A patch of strands and loops, dotted with acidic side chains, poses a mixed chemical problem: a binder has to cover scattered hydrophobic groups while finding partners for the polar atoms between them. Here the patch belongs to a PP2C family protein-serine/threonine phosphatase from Mucilaginibacter, and the binder is a nanobody. All structures and binding outcomes below are computational predictions, not measurements.

The target sequence is: MEDDLTNIIDRLNQKVVSNTRGERFITLFIAKYNERTRKLNYINAGHNATILYSEGEAIPLKLGTTMIGAFEELPFLNEGEIDIEPGSLLVNYTDGLLDFEANGDKVWNEEGLMDFVLENGELPPDAFNQLLMDHLNVGIKGRPIDDITILTLRIF

The starting nanobody is: QVQLQESGGGLVQAGGSLRLSCAASGRISSGFTLGWFRQAPGKEREFVTAIPWYESSPNYADSVKGRFTISRDNAKNTAYLQMNSLKPEDTAVYYCAGGDDMNIFRAEYYDYWGQGTQVTVSS

In silico complex, binder last:
Amino acid sequence: MEDDLTNIIDRLNQKVVSNTRGERFITLFIAKYNERTRKLNYINAGHNATILYSEGEAIPLKLGTTMIGAFEELPFLNEGEIDIEPGSLLVNYTDGLLDFEANGDKVWNEEGLMDFVLENGELPPDAFNQLLMDHLNVGIKGRPIDDITILTLRIF
Amino acid sequence: QVQLQESGGGLVQAGGSLRLSCAASGRISSGFTLGWFRQAPGKEREFVTAIPWYESSPNYADSVKGRFTISRDNAKNTAYLQMNSLKPEDTAVYYCAGGDDMNIFRAEYYDYWGQGTQVTVSS
């Protein structure tokens, strides 16, 4: 019998607060998928909103709480739940993707990333990731991308 | 850019039921959450319930769990609040609200508001 996501997050927050005395925090996205019901339950704890591509829509999975370890008691906590259609794509990414700048201007924003996901969400995950990274390299000159992480999952 | 209009308020005896509607018009974002808040005389607006427009898990205030049910019809851009087993303490102006912030529990994070509909529960 597994603990539910809210219990996991509460326990994790208590451990991080206890071990760091509020000096450090983490962000995370945690989810579980029930293959029988095709429901994804999730908590976003101060991380970038994971994007679900499903049936031609891109949906930001933003529900949850703040970063873990910042408060003794989490100021709010809710669990998102969404139906997963066959072939859906989950796109997880870190801050480096959105904060990217060229010539003093941001290359894109969350809205632009959502548009990219809408346009390319049918691609296999490896191809999606490669195309996304190629898109960024066109917008970047002279510096390596060293704080960008992208993790994509296809759910059949 | 979103406009919200409530309807369905009225006078009902304790133990009775009402169904509120909130019609939404305009552009509804993919992260949109529709919420219901209420304000009794002399009190601040308080959270009642919310449902993200494209997700399936509503949230309820403890005071209404088991008695109130939120639902939506996305084809009609309308949300509903079914209120059962009403108590005099439920007397308030009920407001429909919309926003796309991750914190769905506080009124300050909602950008769009309806005009409110009065619900009065007599003892």

Numbering runs sequentially along each chain, without an antibody scheme. In the nanobody's CDR1, S30 hydrogen-bonds to the backbone of target A58, and the G31 backbone to target K62. In CDR2, P52 rests on target L63, Y54 on target I59, and E55 on target Y42 and I82, while E55, S56 and S57 all engage target E81. In CDR3, the D101 backbone bonds to target K62, and M102, N103 and F105 gather around target F76.

The first mutant, D101Y, is expected to hurt binding badly. The aspartate's bond to target K62 uses its backbone, which tyrosine could in principle also supply, yet the nanobody can no longer be placed reliably. The contacts do not explain why.

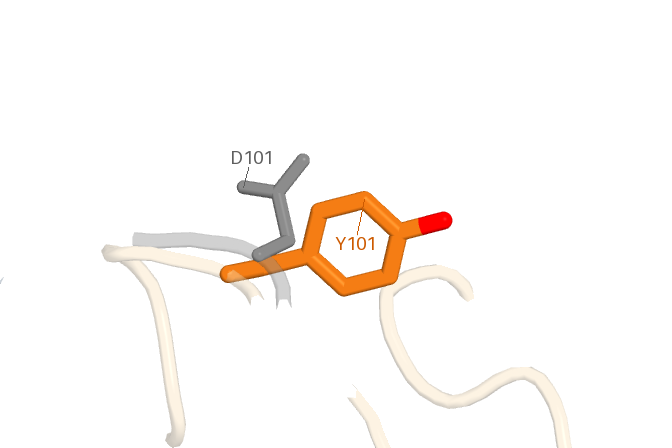
Close-up of D101Y, with no target residue near enough to draw; in the close-ups, old side chains are gray, new ones orange and target residues blue. Throughout, dashed lines are the polar contacts of just the one model drawn; the description keeps to bonds found in a majority of the models.

Y54L/S56D/I104M is also expected to hurt a great deal. No convincing complex emerges. Leucine removes the ring lying on target I59, and aspartate puts a negative charge where serine bonds to the acidic target E81. Either could be costly, and the mutation at binder 104, which only grazes target L63 and N78, cannot be excluded.

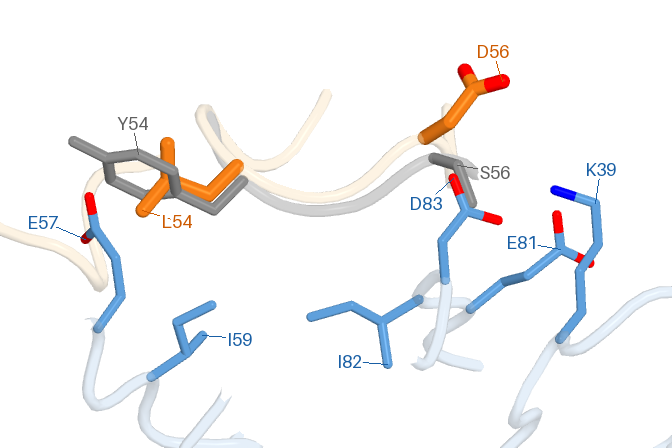
S56D and Y54L laid onto the earlier design's pose, with target E57, I59, E81 and D83.

S30G is expected to help, and it becomes the running best. Glycine gives up the hydrogen bond to target A58 and only brushes target residues 58 to 60, while binder Y54 gains packing on target E57. Perhaps losing the side chain lets the loops settle more comfortably against this strand.

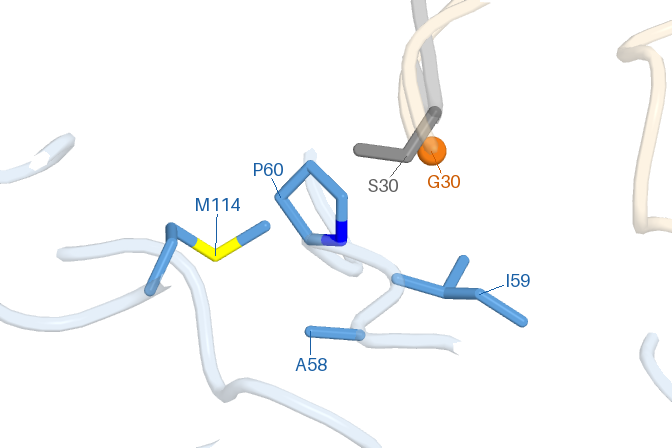
S30G beside target A58, I59, P60 and M114.

On that background, S29R/Y54F/P58A is expected to help, and all three mutations are carried forward. Where serine has no steady partner, arginine forms a salt bridge with D115 on a target helix, and the binder's G30 backbone gains a bond to target E57. Phenylalanine keeps the packing on target E57 and I59, suggesting that the tyrosine hydroxyl is dispensable. Binder 58 makes no lasting contact either way. The salt bridge is the likeliest contributor, though it is not tested alone.

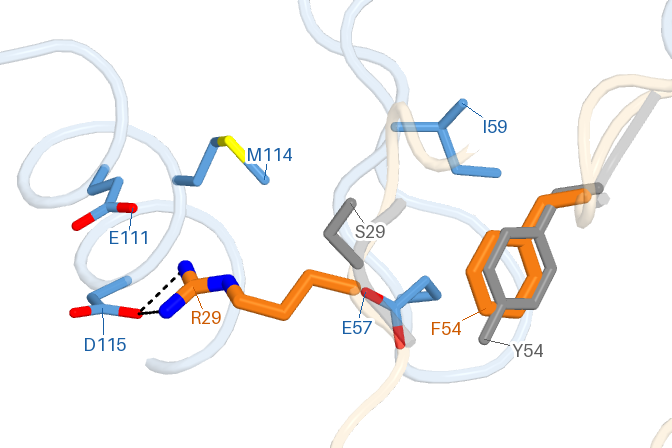
Y54F and S29R with target E57, I59, M114 and D115.

With S56N, predicted binding is about unchanged, so the serine stays. Asparagine preserves the backbone-to-backbone bond with target E81 and trades serine's other bonds there for packing and a hydrogen bond to target D83. It looks like an even exchange.

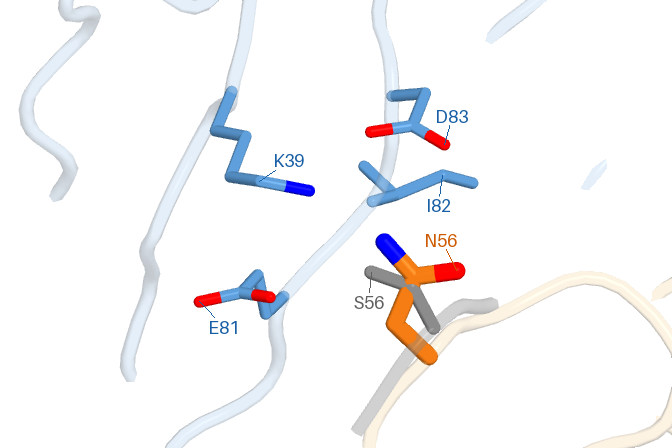
S56N near target K39, E81, I82 and D83.

G30W/F105Q is expected to hurt severely. Tryptophan lies against target P60, E111 and M114, but the glycine's bond to target E57 disappears, as do binder R29's salt bridge and binder F54's packing on E57. Glutamine bonds to target N78 but abandons target F76, and binder N59 loses its own bond to N78. New packing by binder I104 does not compensate. Bulk at 30 may displace CDR1, although the missing ring at 105 could matter as much.

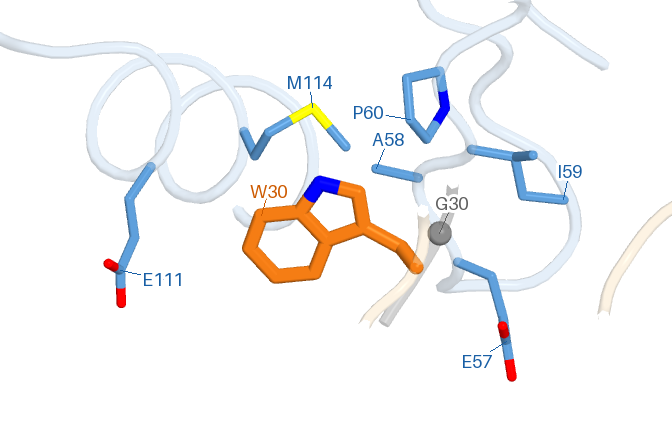
G30W among target E57, P60, E111 and M114.

A large loss of predicted binding follows from R29D/G31T/S56R. Aspartate forfeits the salt bridge to target D115 and brings a negative charge to an acidic area. Threonine retains the backbone bond to target K62 and adds packing on target P60. Arginine at 56 pairs with target D83 but also approaches the positive target K39. The charge reversal at 29 is a plausible cause, though not an isolated one.

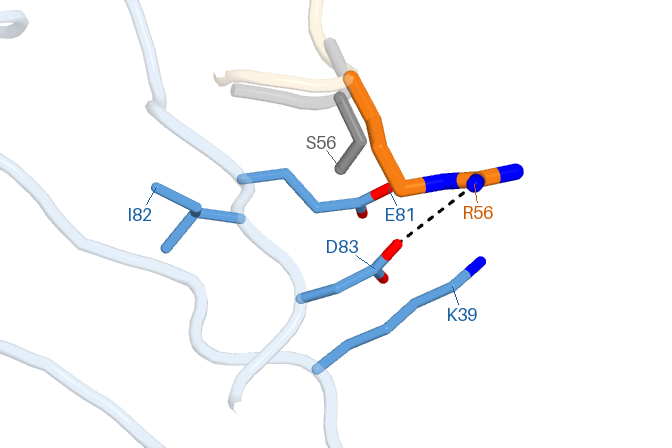
S56R with target K39, E81, I82 and D83.

G30S/M102E is expected to hurt greatly. The nanobody's position becomes uncertain. Serine undoes the earlier helpful mutation, and glutamate puts a charge where methionine lies against target T65 and F76, probably a poor place for a carboxylate to shed its water.

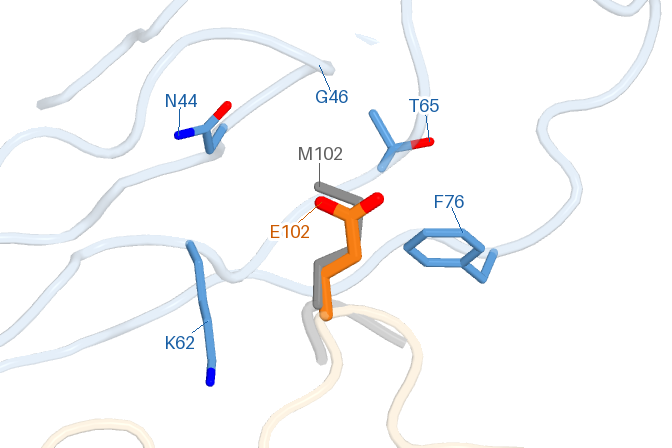
M102E near target K62, T65 and F76.

For E55P/S56N/F105A, the expected harm is again large. There is no dependable complex to inspect. Proline removes the glutamate that bonds to target Y42 and fits against Y42 and I82, while alanine strips away the ring covering target F76 and N78. Since S56N alone is neutral, suspicion falls on these two.

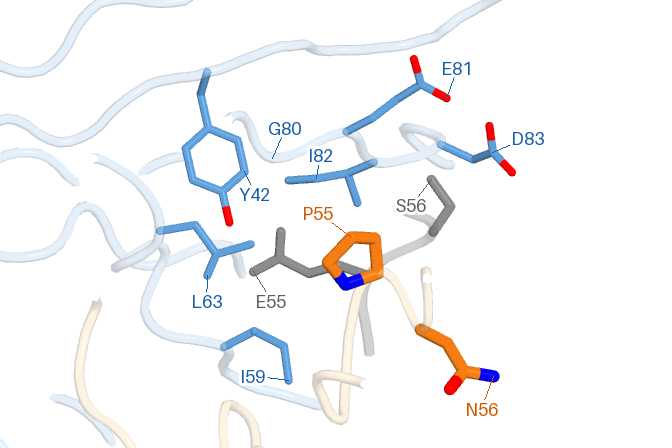
E55P and S56N with target Y42, E81, I82 and D83.

S56K/S57N/N103I is expected neither to help nor to hurt, and is not kept. Lysine retains the backbone pairing with target E81 and forms a salt bridge to target D83. Asparagine, replacing a loosely engaged serine, bonds to the backbone of target E79, and isoleucine takes over the packing on target F76. Binder F105, meanwhile, slips off target N78. Added contacts need not bring a net gain, perhaps because water already serves these polar groups well.

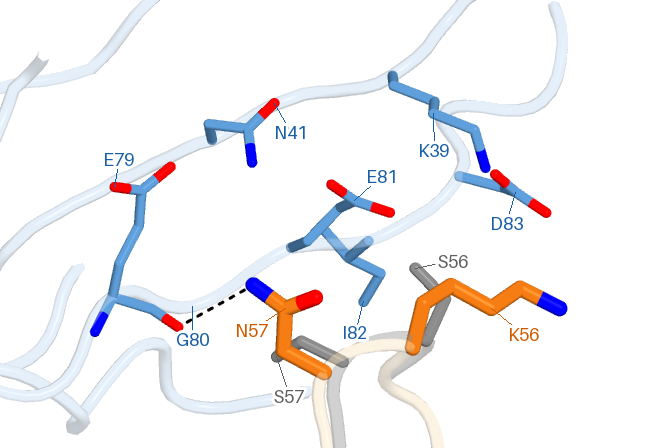
S56K and S57N alongside target E79, E81 and D83.

The next mutant, E55F/S56W/S57D, is expected to hurt substantially. It has no well-defined binding arrangement. Phenylalanine cannot reproduce glutamate's side-chain hydrogen bonding at target Y42, two adjacent large rings may crowd the strand pairing, and aspartate adds negative charge near target E81. These possibilities cannot be separated.

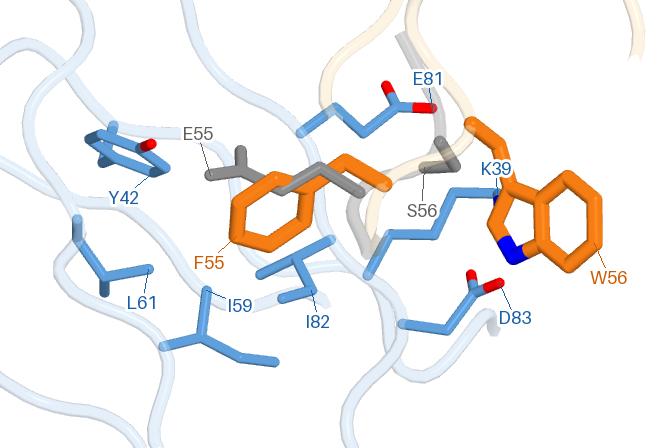
E55F and S56W superimposed on the earlier design's pose, with target Y42, I59, E81 and I82.

S56Y/D101A is expected to hurt, though less dramatically. Tyrosine holds the backbone pairing with target E81 and both touches and bonds to target D83. Alanine, however, loses the backbone bond to target K62, and binder G30 and M102 let go of target E57 and T65, respectively. Together with D101Y, this hints that the aspartate helps shape CDR3.

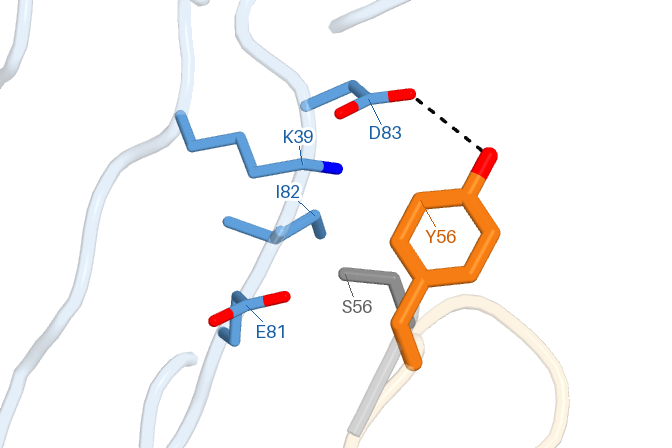
S56Y beside target K39, E81, I82 and D83.

L34I/D100E/F105Y is likewise expected to hurt. The local changes look attractive: glutamate makes a backbone bond to target K62, and tyrosine keeps the ring packing while bonding to target N78. But binder N59 loses its bond to N78, and binder M102 shifts from target T65 toward K62. Residue 34 has no steady target contact before or after, so any effect there is probably internal. The contacts give no clear verdict on the cause.

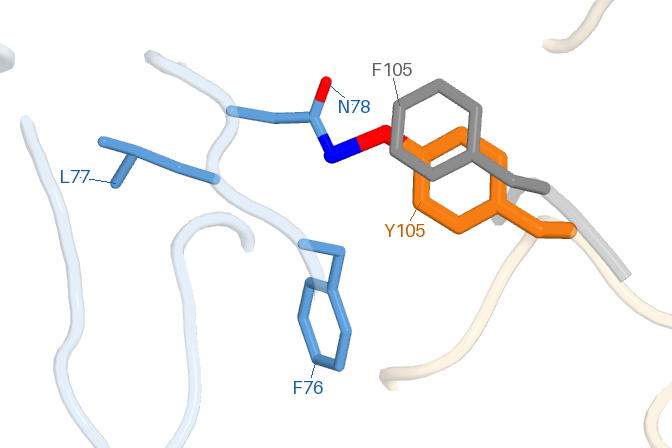
F105Y with target F76, L77 and N78.

Predicted binding falls sharply with R29K/G31V. The two proteins no longer adopt a trustworthy arrangement. Lysine keeps the charge but has less reach than arginine toward target D115, and branched valine may distort the backbone that glycine presents to target K62. Either or both could be responsible.

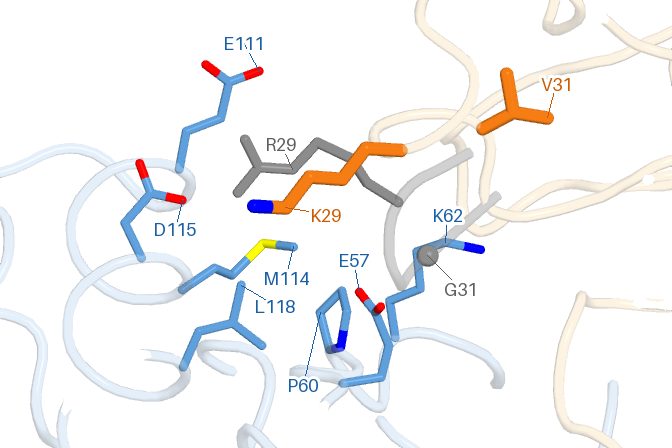
R29K and G31V laid onto the earlier design's pose, with target P60, K62, M114 and D115.

S57G/M102P is expected to help, and the pair joins the running best. Serine 57 only skims target residues 79 to 81, and glycine makes no steady contact. Proline keeps methionine's packing on target F76 but not on T65. In CDR2, E55 gains packing on target I59, and S56 exchanges one bond to target E81 for packing. Proline may stiffen CDR3 in a useful shape while glycine lets CDR2 relax, but neither can be credited alone.

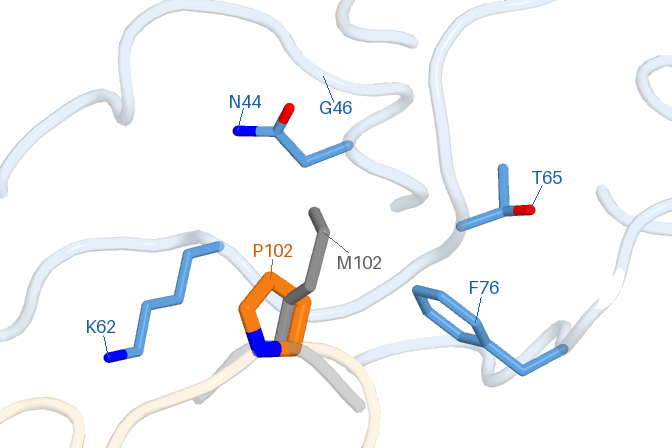
M102P near target K62, T65 and F76.

Against this running best, R29F/S56P/N59R is expected to hurt heavily. No reliable placement is found. Phenylalanine cannot form the salt bridge to target D115, proline lacks the amide hydrogen that pairing with target E81 may require, and arginine is much longer than the asparagine that bonds to target N78.

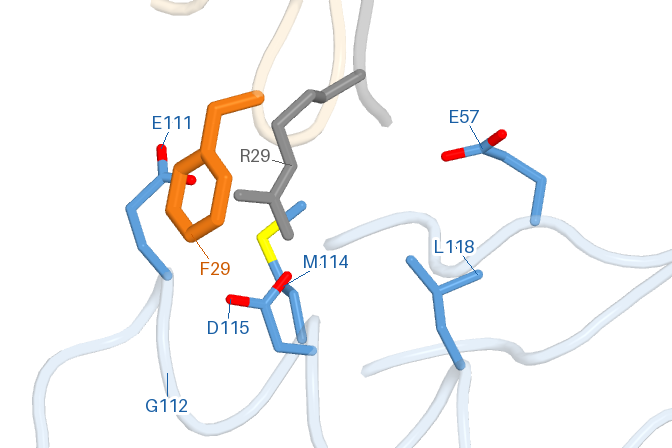
R29F overlaid on the earlier design's pose, with target E111, M114, D115 and L118.

R29N/G30V/E55Y is expected to do great harm too. The binding geometry is left unresolved. Asparagine lacks the length and charge with which arginine lies on target M114 and reaches D115. Valine adds bulk beside the target's E57 strand, and tyrosine may not fit where glutamate sits among target Y42, I59 and I82.

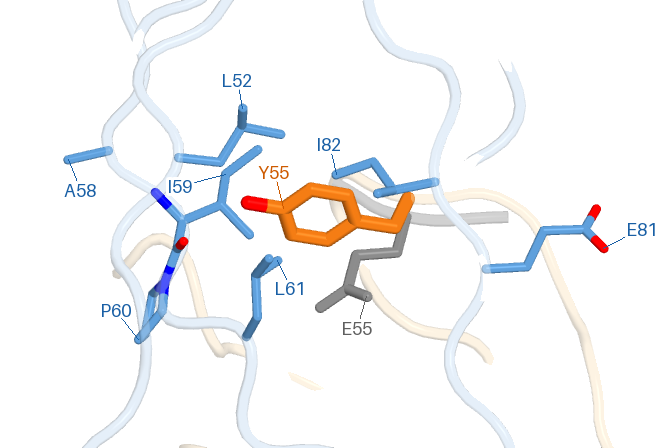
E55Y laid onto the earlier design's pose, with target I59, L61, E81 and I82.

The best design overall carries S29R/S30G/Y54F/S57G/P58A/M102P. Its interface is modelled with confidence, and it is predicted to bind far better than the start.

Its sequence is: QVQLQESGGGLVQAGGSLRLSCAASGRIRGGFTLGWFRQAPGKEREFVTAIPWFESGANYADSVKGRFTISRDNAKNTAYLQMNSLKPEDTAVYYCAGGDDPNIFRAEYYDYWGQGTQVTVSS

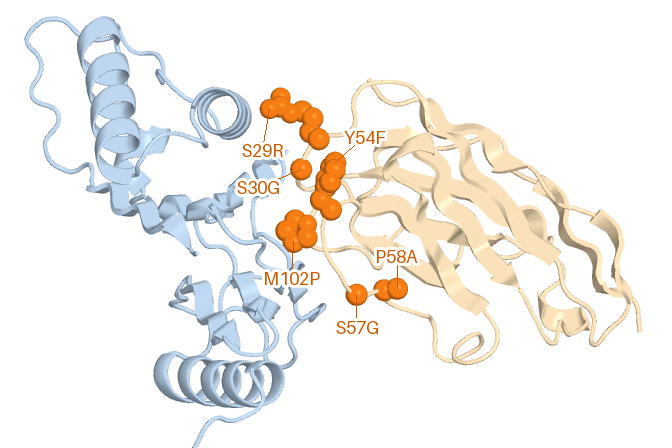
The whole final complex, with the target pale blue, the binder pale orange and side chains that differ from the start as orange spheres.

The predictions favor a binder that engages this target with all three loops. In CDR1, that means arginine at 29 reaching target D115, followed by glycines at 30 and 31 whose backbones bond to target E57 and K62. In CDR2, it means an aromatic ring at 54 over target E57 and I59, glutamate at 55 against target Y42, and asparagine at 59 for target N78. Binder 56 pairs its backbone with target E81 and accepts several polar side chains, while 57 needs no side chain. In CDR3, proline at 102, asparagine or isoleucine at 103 and phenylalanine at 105 cover target F76, and aspartate is best retained at 101.

The predictions disfavor side chains at binder 30 and 31, acids at 29, 56 or 102, proline at 55 or 56, aromatics at 55, and loss of the rings at 54 and 105. Most of those warnings rest on combined mutations, so they are less certain than the preferences for glycine over serine at 30 and for aspartate over tyrosine at 101.